Mutants of a nanobody designed against a Bacillota post-transcriptional regulator

The starting design is a 115-residue nanobody that sets all three of its binding loops (CDR1 to CDR3) against a largely helical surface of its target, a post-transcriptional regulator from Bacillota. The structures are predicted, and the binding outcomes are computed from them rather than measured.

Target sequence: MTKEEIWEMTLPRYLRNDIEAYVKGVEENSSLLDCLWGEVYGSINSALYSYVISDEQARFLRKKYLGINLEDDEHVD

Starting binder sequence: QLQLVESGGGLVQAGGSMRLSCAASRNVNFNFVGWHRQAPGKQRELVAKIIAVLPNYADSVKGRFTISRDNTKNTVYLQMNSLKVEDTAVYYCAARRPFREKEYWGQGTQVTVSS

Here is the predicted structure of the unmutated complex.
Amino acid sequence: MTKEEIWEMTLPRYLRNDIEAYVKGVEENSSLLDCLWGEVYGSINSALYSYVISDEQARFLRKKYLGINLEDDEHVD
Amino acid sequence: QLQLVESGGGLVQAGGSMRLSCAASRNVNFNFVGWHRQAPGKQRELVAKIIAVLPNYADSVKGRFTISRDNTKNTVYLQMNSLKVEDTAVYYCAARRPFREKEYWGQGTQVTVSS
């Protein structure tokens, strides 16, 4: 496992659960993908604003799972 | 407007390989980007899609096709191996942002698999 994969195992359960549901939803082409995407986004924010993860760690998760870059996260379209 | 251009299609013998490219006019990491195909007389079907690092495949292509991206070129690829006559279709690239209904489509590229 990479260092990032090891660190992800230490994330709060609510965030890990949302990520797992979203990854599974993508694998199954779930009709709920937008909602699953949104739950991961919200749980990353919850972890960030409760100081469980750093700003750098939040950016990593957003990029890896949601495709969000810092320059794009507000006004892509 | 996001613009998508497919390339790489053509004629190939069964058992062969082919790589399709979907060139985007801007970054599409934020989008669900998918390959669809439509064979004559059939409905268009999803073949594969990708968002960020996460891919999905139709059962009929699992193990044979791989979707990937090159972030430096704003391009999404479909590597097609072990091709079958049943894979013959026009292949389309499509992209949609989460929570948006608007889909952007390319013009399509023909893939023909001969026996």

Numbering is sequential along each chain and follows no antibody scheme. In CDR1, Arg26 forms a salt bridge with target Asp77, while binder Asn29, Phe30 and Phe32 together cover target Gly67, Ile68 and Leu33. In CDR2, Ala52 and Val53 lie against target Tyr65 and Lys64, and Leu54 meets target Tyr22, Val23 and Val26. Binder Lys49 and Asn56 add hydrogen bonds. In CDR3, Arg96 pairs with target Asp34, and Pro98 and Phe99 rest against target Trp37.

(1) With Leu54 to Asp, the binder is predicted to hold the target far less firmly than the starting design does. Leucine lies against target Tyr22, Val23 and Val26, whereas the mutant has no reliable placement. Burying a carboxylate against this nonpolar patch is probably too costly.

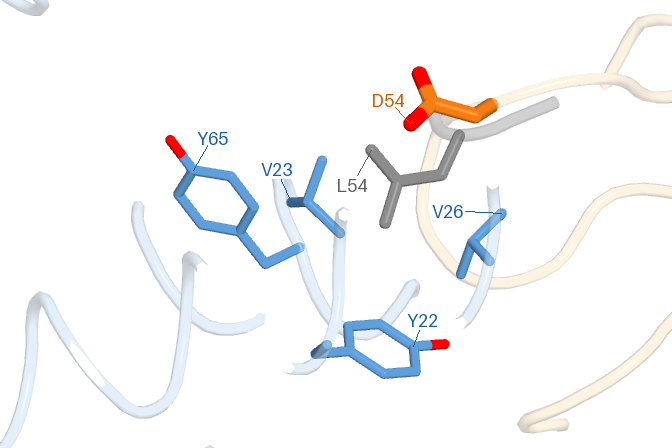
Leu54 to Asp beside target Tyr22, Val23, Val26 and Tyr65, with the old side chain gray, the new one orange and target residues blue. These views use one predicted model apiece and draw its polar contacts as dashes; the description keeps to bonds found in a majority of the models.

(2) Val53 to Thr is predicted to be affinity-enhancing. Like valine, threonine rests against target Lys64 and shares a main-chain hydrogen bond with it. Its hydroxyl allows a further bond to that residue's backbone with little change in shape, which plausibly explains the gain. Binder Ile51 also comes into contact with target Val26. This mutant becomes the current lead.

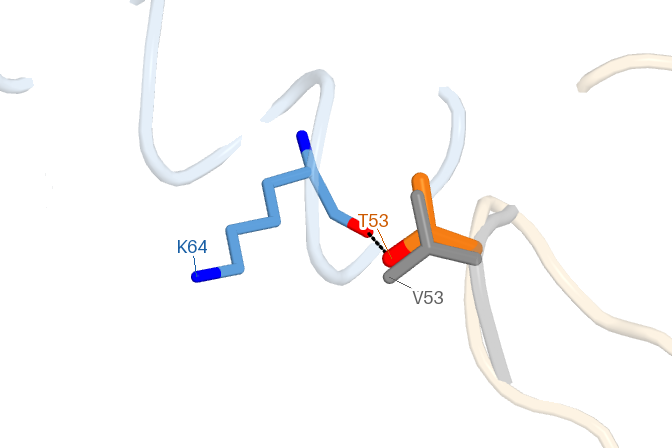
Val53 to Thr beside target Lys64.

(3) Relative to the current lead, Ala52 to Tyr greatly weakens the modelled association. The small alanine fits against target Tyr65 and Leu66, and no credible bound arrangement emerges with tyrosine. There is probably no room here for an aromatic ring.

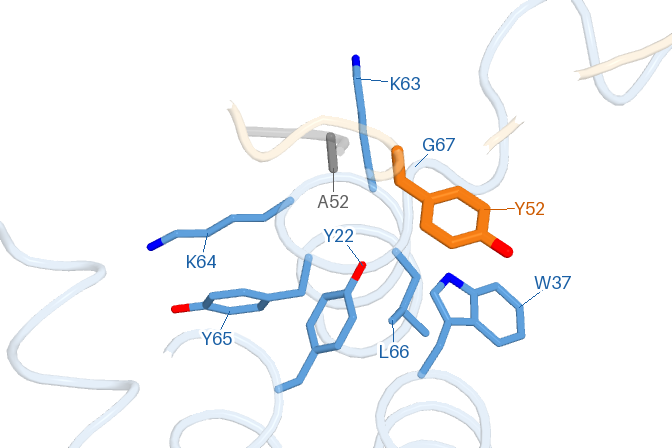
Ala52 to Tyr among target residues including Tyr65 and Leu66.

(4) If Phe32 is mutated to Ile, predicted binding falls sharply. The ring's contact with target Leu33 is lost, and isoleucine only grazes target Asp34. Nearby, binder Phe30 leaves target Gly67, while binder Asn31 gains a hydrogen bond to the backbone of target Leu66. CDR1 appears to settle less favorably without the Leu33 contact.

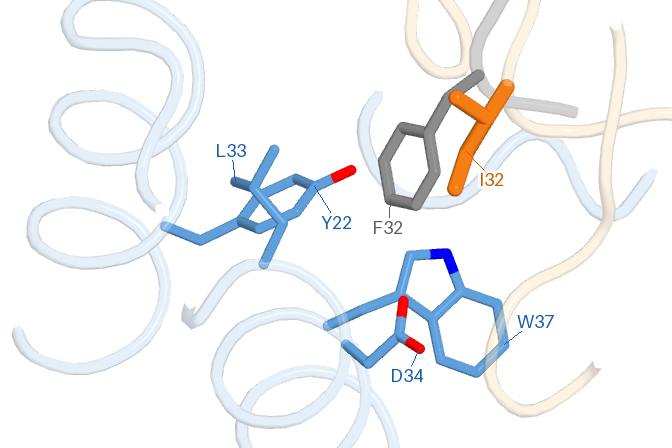
Phe32 to Ile beside target Tyr22, Leu33, Asp34 and Trp37.

(5) Following mutation of Phe32 to Arg, computed binding is greatly reduced, and the complex cannot be modelled with confidence. Although target Asp34 is close by, a charged side chain seems a poor replacement for nonpolar contact with target Leu33.

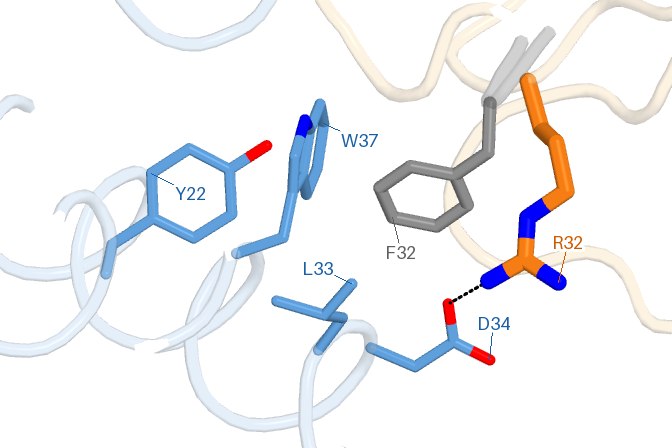
Phe32 to Arg beside target Tyr22, Leu33, Asp34 and Trp37.

(6) With its Asn29 mutated to Pro, the binder is expected to grip the target much less firmly. In the current lead this asparagine only brushes target Gly67 and Asn69, and proline makes no lasting contact. So small a change in contacts does not explain the loss; proline may restrict the shape of CDR1.

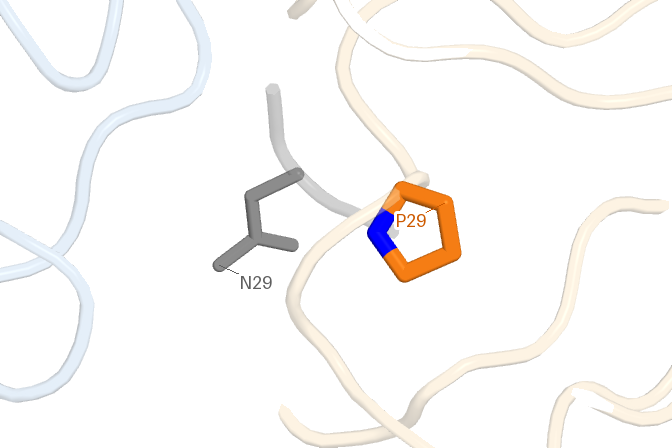
Binder Asn29 to Pro, with the earlier binder superposed on the mutant's pose.

(7) Phe99 to Ile is computed to be strongly affinity-reducing. Phenylalanine spreads over target Asp34, Trp37 and Gly38, and its backbone hydrogen-bonds to Asp34. The mutant finds no dependable binding position. A flat ring can lie close over a helix at a glycine, where an isoleucine, branched next to its backbone, may be obstructive.

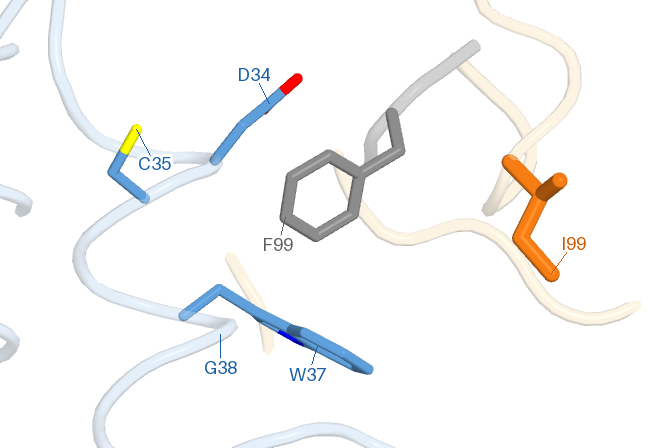
Phe99 to Ile, superposed on the earlier pose, beside target Asp34, Trp37 and Gly38.

(8) Compared with the current lead, Thr53 to Asp together with Pro98 to Lys greatly weakens the predicted association. Threonine bonds to the backbone of target Lys64 and proline lies against target Trp37, but the double mutant cannot be placed reliably. Each mutation brings a charge into a close contact, and either or both could be responsible.

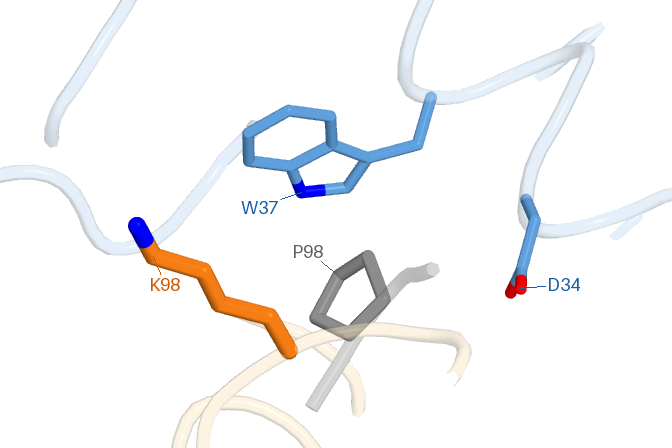
Pro98 to Lys, superposed on the earlier pose, beside target Asp34 and Trp37.

(9) If Leu54 is mutated to Ile, modelled binding drops steeply. Isoleucine still reaches target Tyr22, Val23 and Val26, although binder Asn56 loses its packing against Val26. These contacts hardly account for so large an effect, which suggests that side-chain shape matters here as well as hydrophobicity.

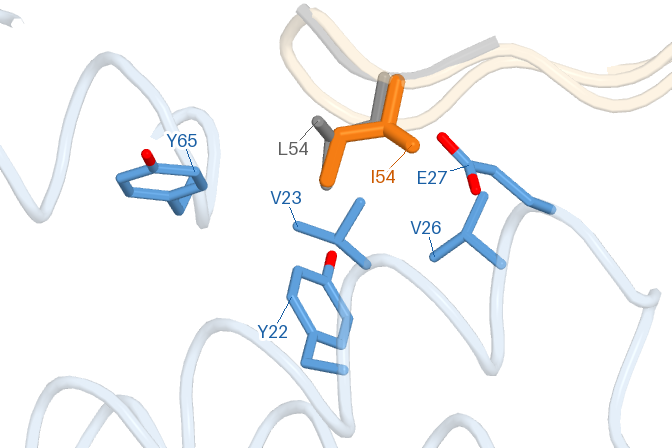
Leu54 to Ile beside target Tyr22, Val23, Val26, Glu27 and Tyr65.

(10) After mutation of Phe99 to Gly, predicted binding is reduced. The backbone hydrogen bond to target Asp34 survives, but the ring's packing against target Asp34, Trp37 and Gly38 disappears. Binder Lys49 gains contact with target Asn29. The penalty is smaller than with isoleucine, perhaps because an empty space is easier to accommodate than an ill-fitting side chain.

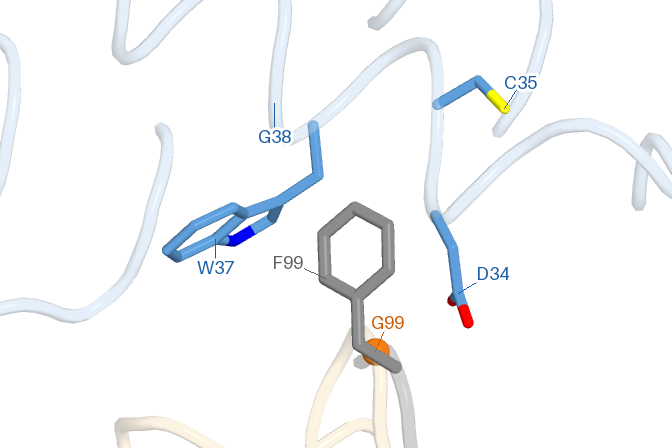
Phe99 to Gly beside target Asp34, Cys35, Trp37 and Gly38.

(11) With Asn56 to Leu and Phe99 to Tyr, the binder is predicted to hold the target less firmly. Leucine gives up asparagine's hydrogen bonds to the backbone of target Val26 and Glu27, and leans on target Glu27 and Asn29 instead of Val26. Tyrosine keeps the phenylalanine contacts and adds a hydrogen bond to the backbone of target Asp34, while binder Arg97 gains a salt bridge with target Asp73. The loss comes despite these additions and cannot be assigned to either mutation alone.

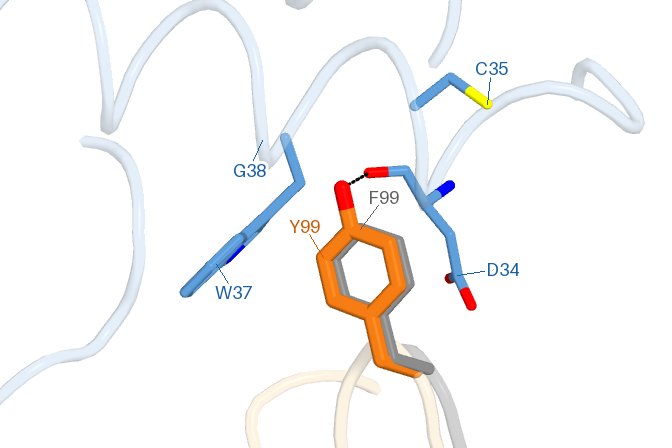
Phe99 to Tyr beside target Asp34, Cys35, Trp37 and Gly38.

(12) Leu54 to His is predicted to be strongly affinity-reducing. No convincing complex is obtained. The rigid, polar imidazole is presumably a poor match for the surface of target Tyr22, Val23 and Val26 that leucine covers.

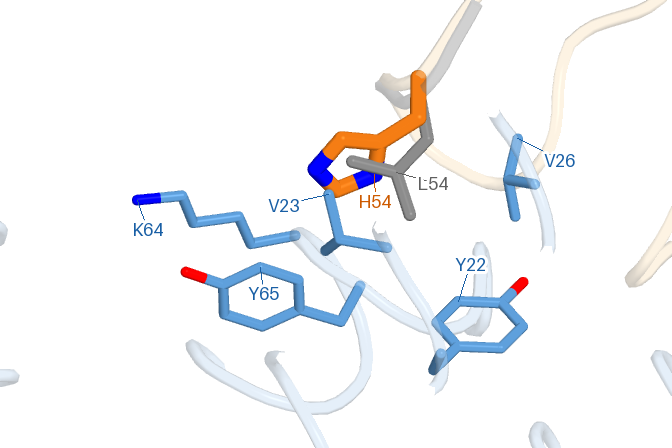
Leu54 to His beside target Tyr22, Val23, Val26, Lys64 and Tyr65.

(13) Relative to the current lead, Pro55 to Thr strengthens the modelled association. Both residues merely skim target Val26 and Glu27, so direct contacts do not explain the gain. Removing proline's backbone constraint may help CDR2 seat the neighboring Leu54. This mutant, which retains Thr53, becomes the current lead.

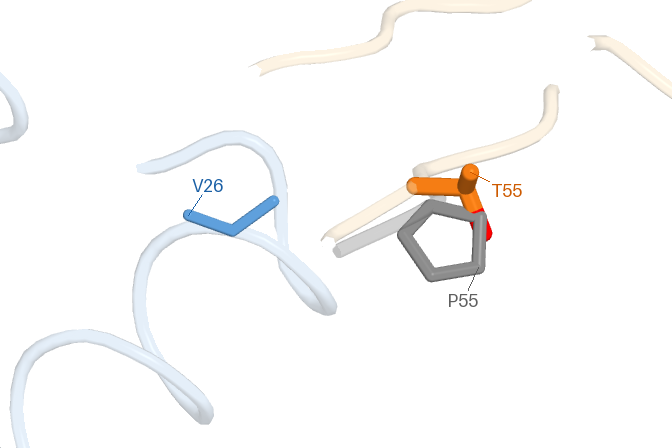
Pro55 to Thr beside target Val26.

(14) If Thr55 is mutated to Lys, predicted binding stays about the same. Lysine is as marginal to target Val26 and Glu27 as threonine is, and a new contact between binder Arg97 and target Asp77 brings no evident benefit. The position appears to accept quite different polar side chains. Thr55 is kept.

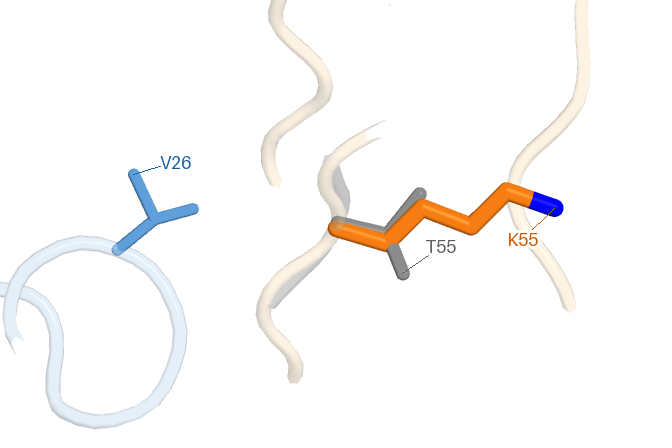
Thr55 to Lys beside target Val26.

(15) Following mutation of Phe30 to Ile and Asn56 to Gly, computed binding is enhanced. Isoleucine engages target Gly67 and Ile68, where the current lead's phenylalanine engages only Gly67. Glycine gives up the hydrogen bonds to the backbone of target Val26 and Glu27 and the contact with target Asn29, but binder Lys49 now lies against target Val26 and Leu33. Better nonpolar packing may outweigh the lost bonds, although the two mutations' contributions cannot be separated. Both are carried into the current lead.

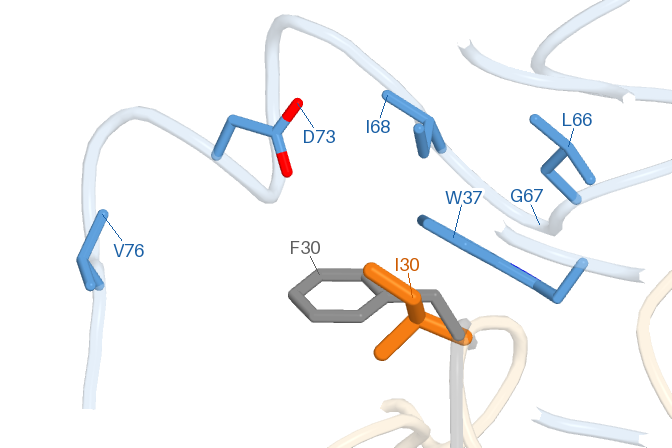
Phe30 to Ile among target residues including Trp37, Leu66, Gly67 and Ile68.

(16) With Leu54 to Tyr, the binder is expected to hold the target far less firmly. Tyrosine keeps contact with target Val23, Val26 and Tyr65 but loses Tyr22. Binder Ala52 also leaves target Tyr65, and binder Thr53 loses its hydrogen bonds to target Lys64. The larger ring seems to lever this part of CDR2 away, and new contacts from binder Asn29, Phe32 and Tyr57 do not compensate.

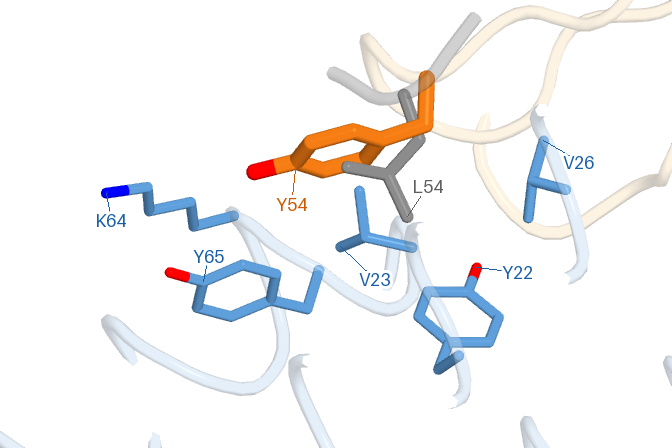
Leu54 to Tyr beside target Tyr22, Val23, Val26, Lys64 and Tyr65.

(17) Phe32 to Val is computed to be roughly affinity-neutral. Valine preserves the contact with target Leu33, which may explain why it fares better than isoleucine, although that mutation is made in an earlier lead. Elsewhere, binder Leu46 loses contact with target Asn29 and binder Lys49 with target Leu33, while binder Asn29 meets target Gly67 and the backbone of binder Tyr57 bonds to target Asn29. Phe32 is kept.

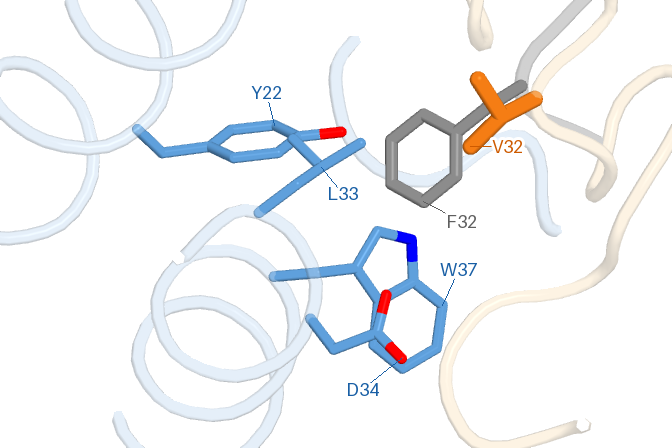
Phe32 to Val beside target Tyr22, Leu33, Asp34 and Trp37.

(18) Compared with the current lead, Thr55 to Pro weakens the predicted association. Contact with target Val26 and Glu27 remains faint, and the loss occurs even though binder Asn29 gains target Gly67 and binder Ile30 and Phe32 gain target Trp37. Proline thus trails threonine in a second background, consistent with an effect on the loop backbone.

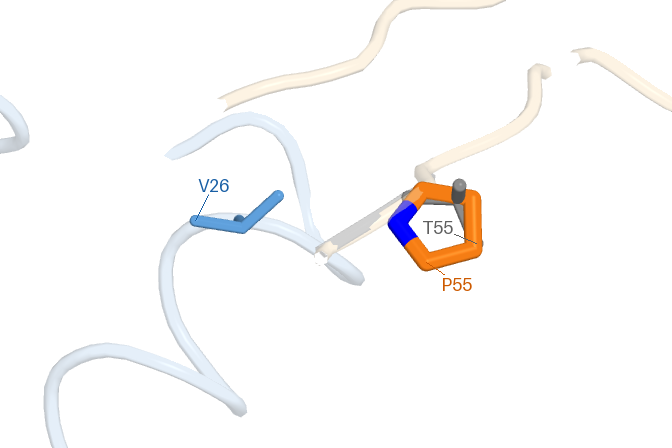
Thr55 to Pro beside target Val26.

(19) If binder Arg26 is mutated to Thr, modelled binding is essentially unchanged. The salt bridge with target Asp77 disappears and threonine finds no regular partner, while binder Asn29 gains contact with target Gly67. Asp77 ends the target chain and may be too mobile for the ion pair to contribute much. Arg26 is kept.

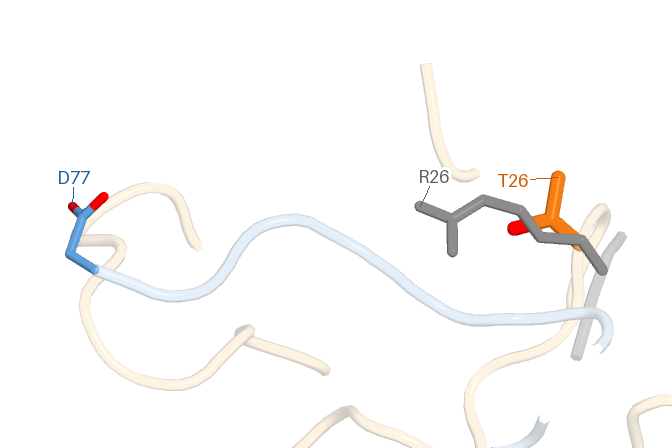
Binder Arg26 to Thr beside target Asp77.

The best design overall is mutant 15, which carries Phe30 to Ile, Val53 to Thr, Pro55 to Thr and Asn56 to Gly. It is predicted to bind far better than the starting design, and its interface is modelled with confidence.

Final binder sequence: QLQLVESGGGLVQAGGSMRLSCAASRNVNINFVGWHRQAPGKQRELVAKIIATLTGYADSVKGRFTISRDNTKNTVYLQMNSLKVEDTAVYYCAARRPFREKEYWGQGTQVTVSS

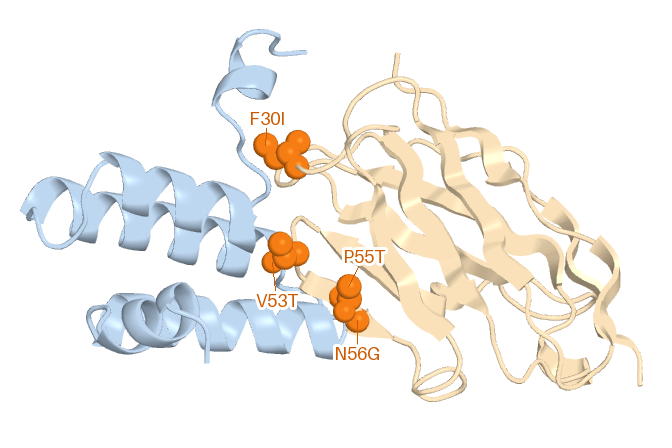
The final complex, with the target pale blue, the binder pale orange and side chains that differ from the start as orange spheres.

Against this target, the predictions favor a closely fitted CDR2. Binder position 54 prefers leucine against target Tyr22, Val23, Val26 and Tyr65, with aspartate, histidine, tyrosine and even isoleucine all faring far worse. Beside it, the favored residues are a small alanine at 52, a threonine at 53 that bonds to the backbone of target Lys64, and threonine or lysine rather than proline at 55.

In CDR3, the predictions favor Phe99 over target Trp37 and Gly38, accompanied by binder Pro98 and the salt bridge from binder Arg96 to target Asp34, though neither of those is varied alone. In CDR1, they favor a nonpolar residue at 32 that stays in touch with target Leu33, as phenylalanine and valine do in the final background. Binder Ile30 and Gly56 are supported only as a pair, and the salt bridge from binder Arg26 appears dispensable. The binder changes to avoid are bulk at 52, charge at 32 or 54, isoleucine at 32 or 99, glycine at 99, proline at 29 or 55, and the pairings of Asp53 with Lys98 and Leu56 with Tyr99.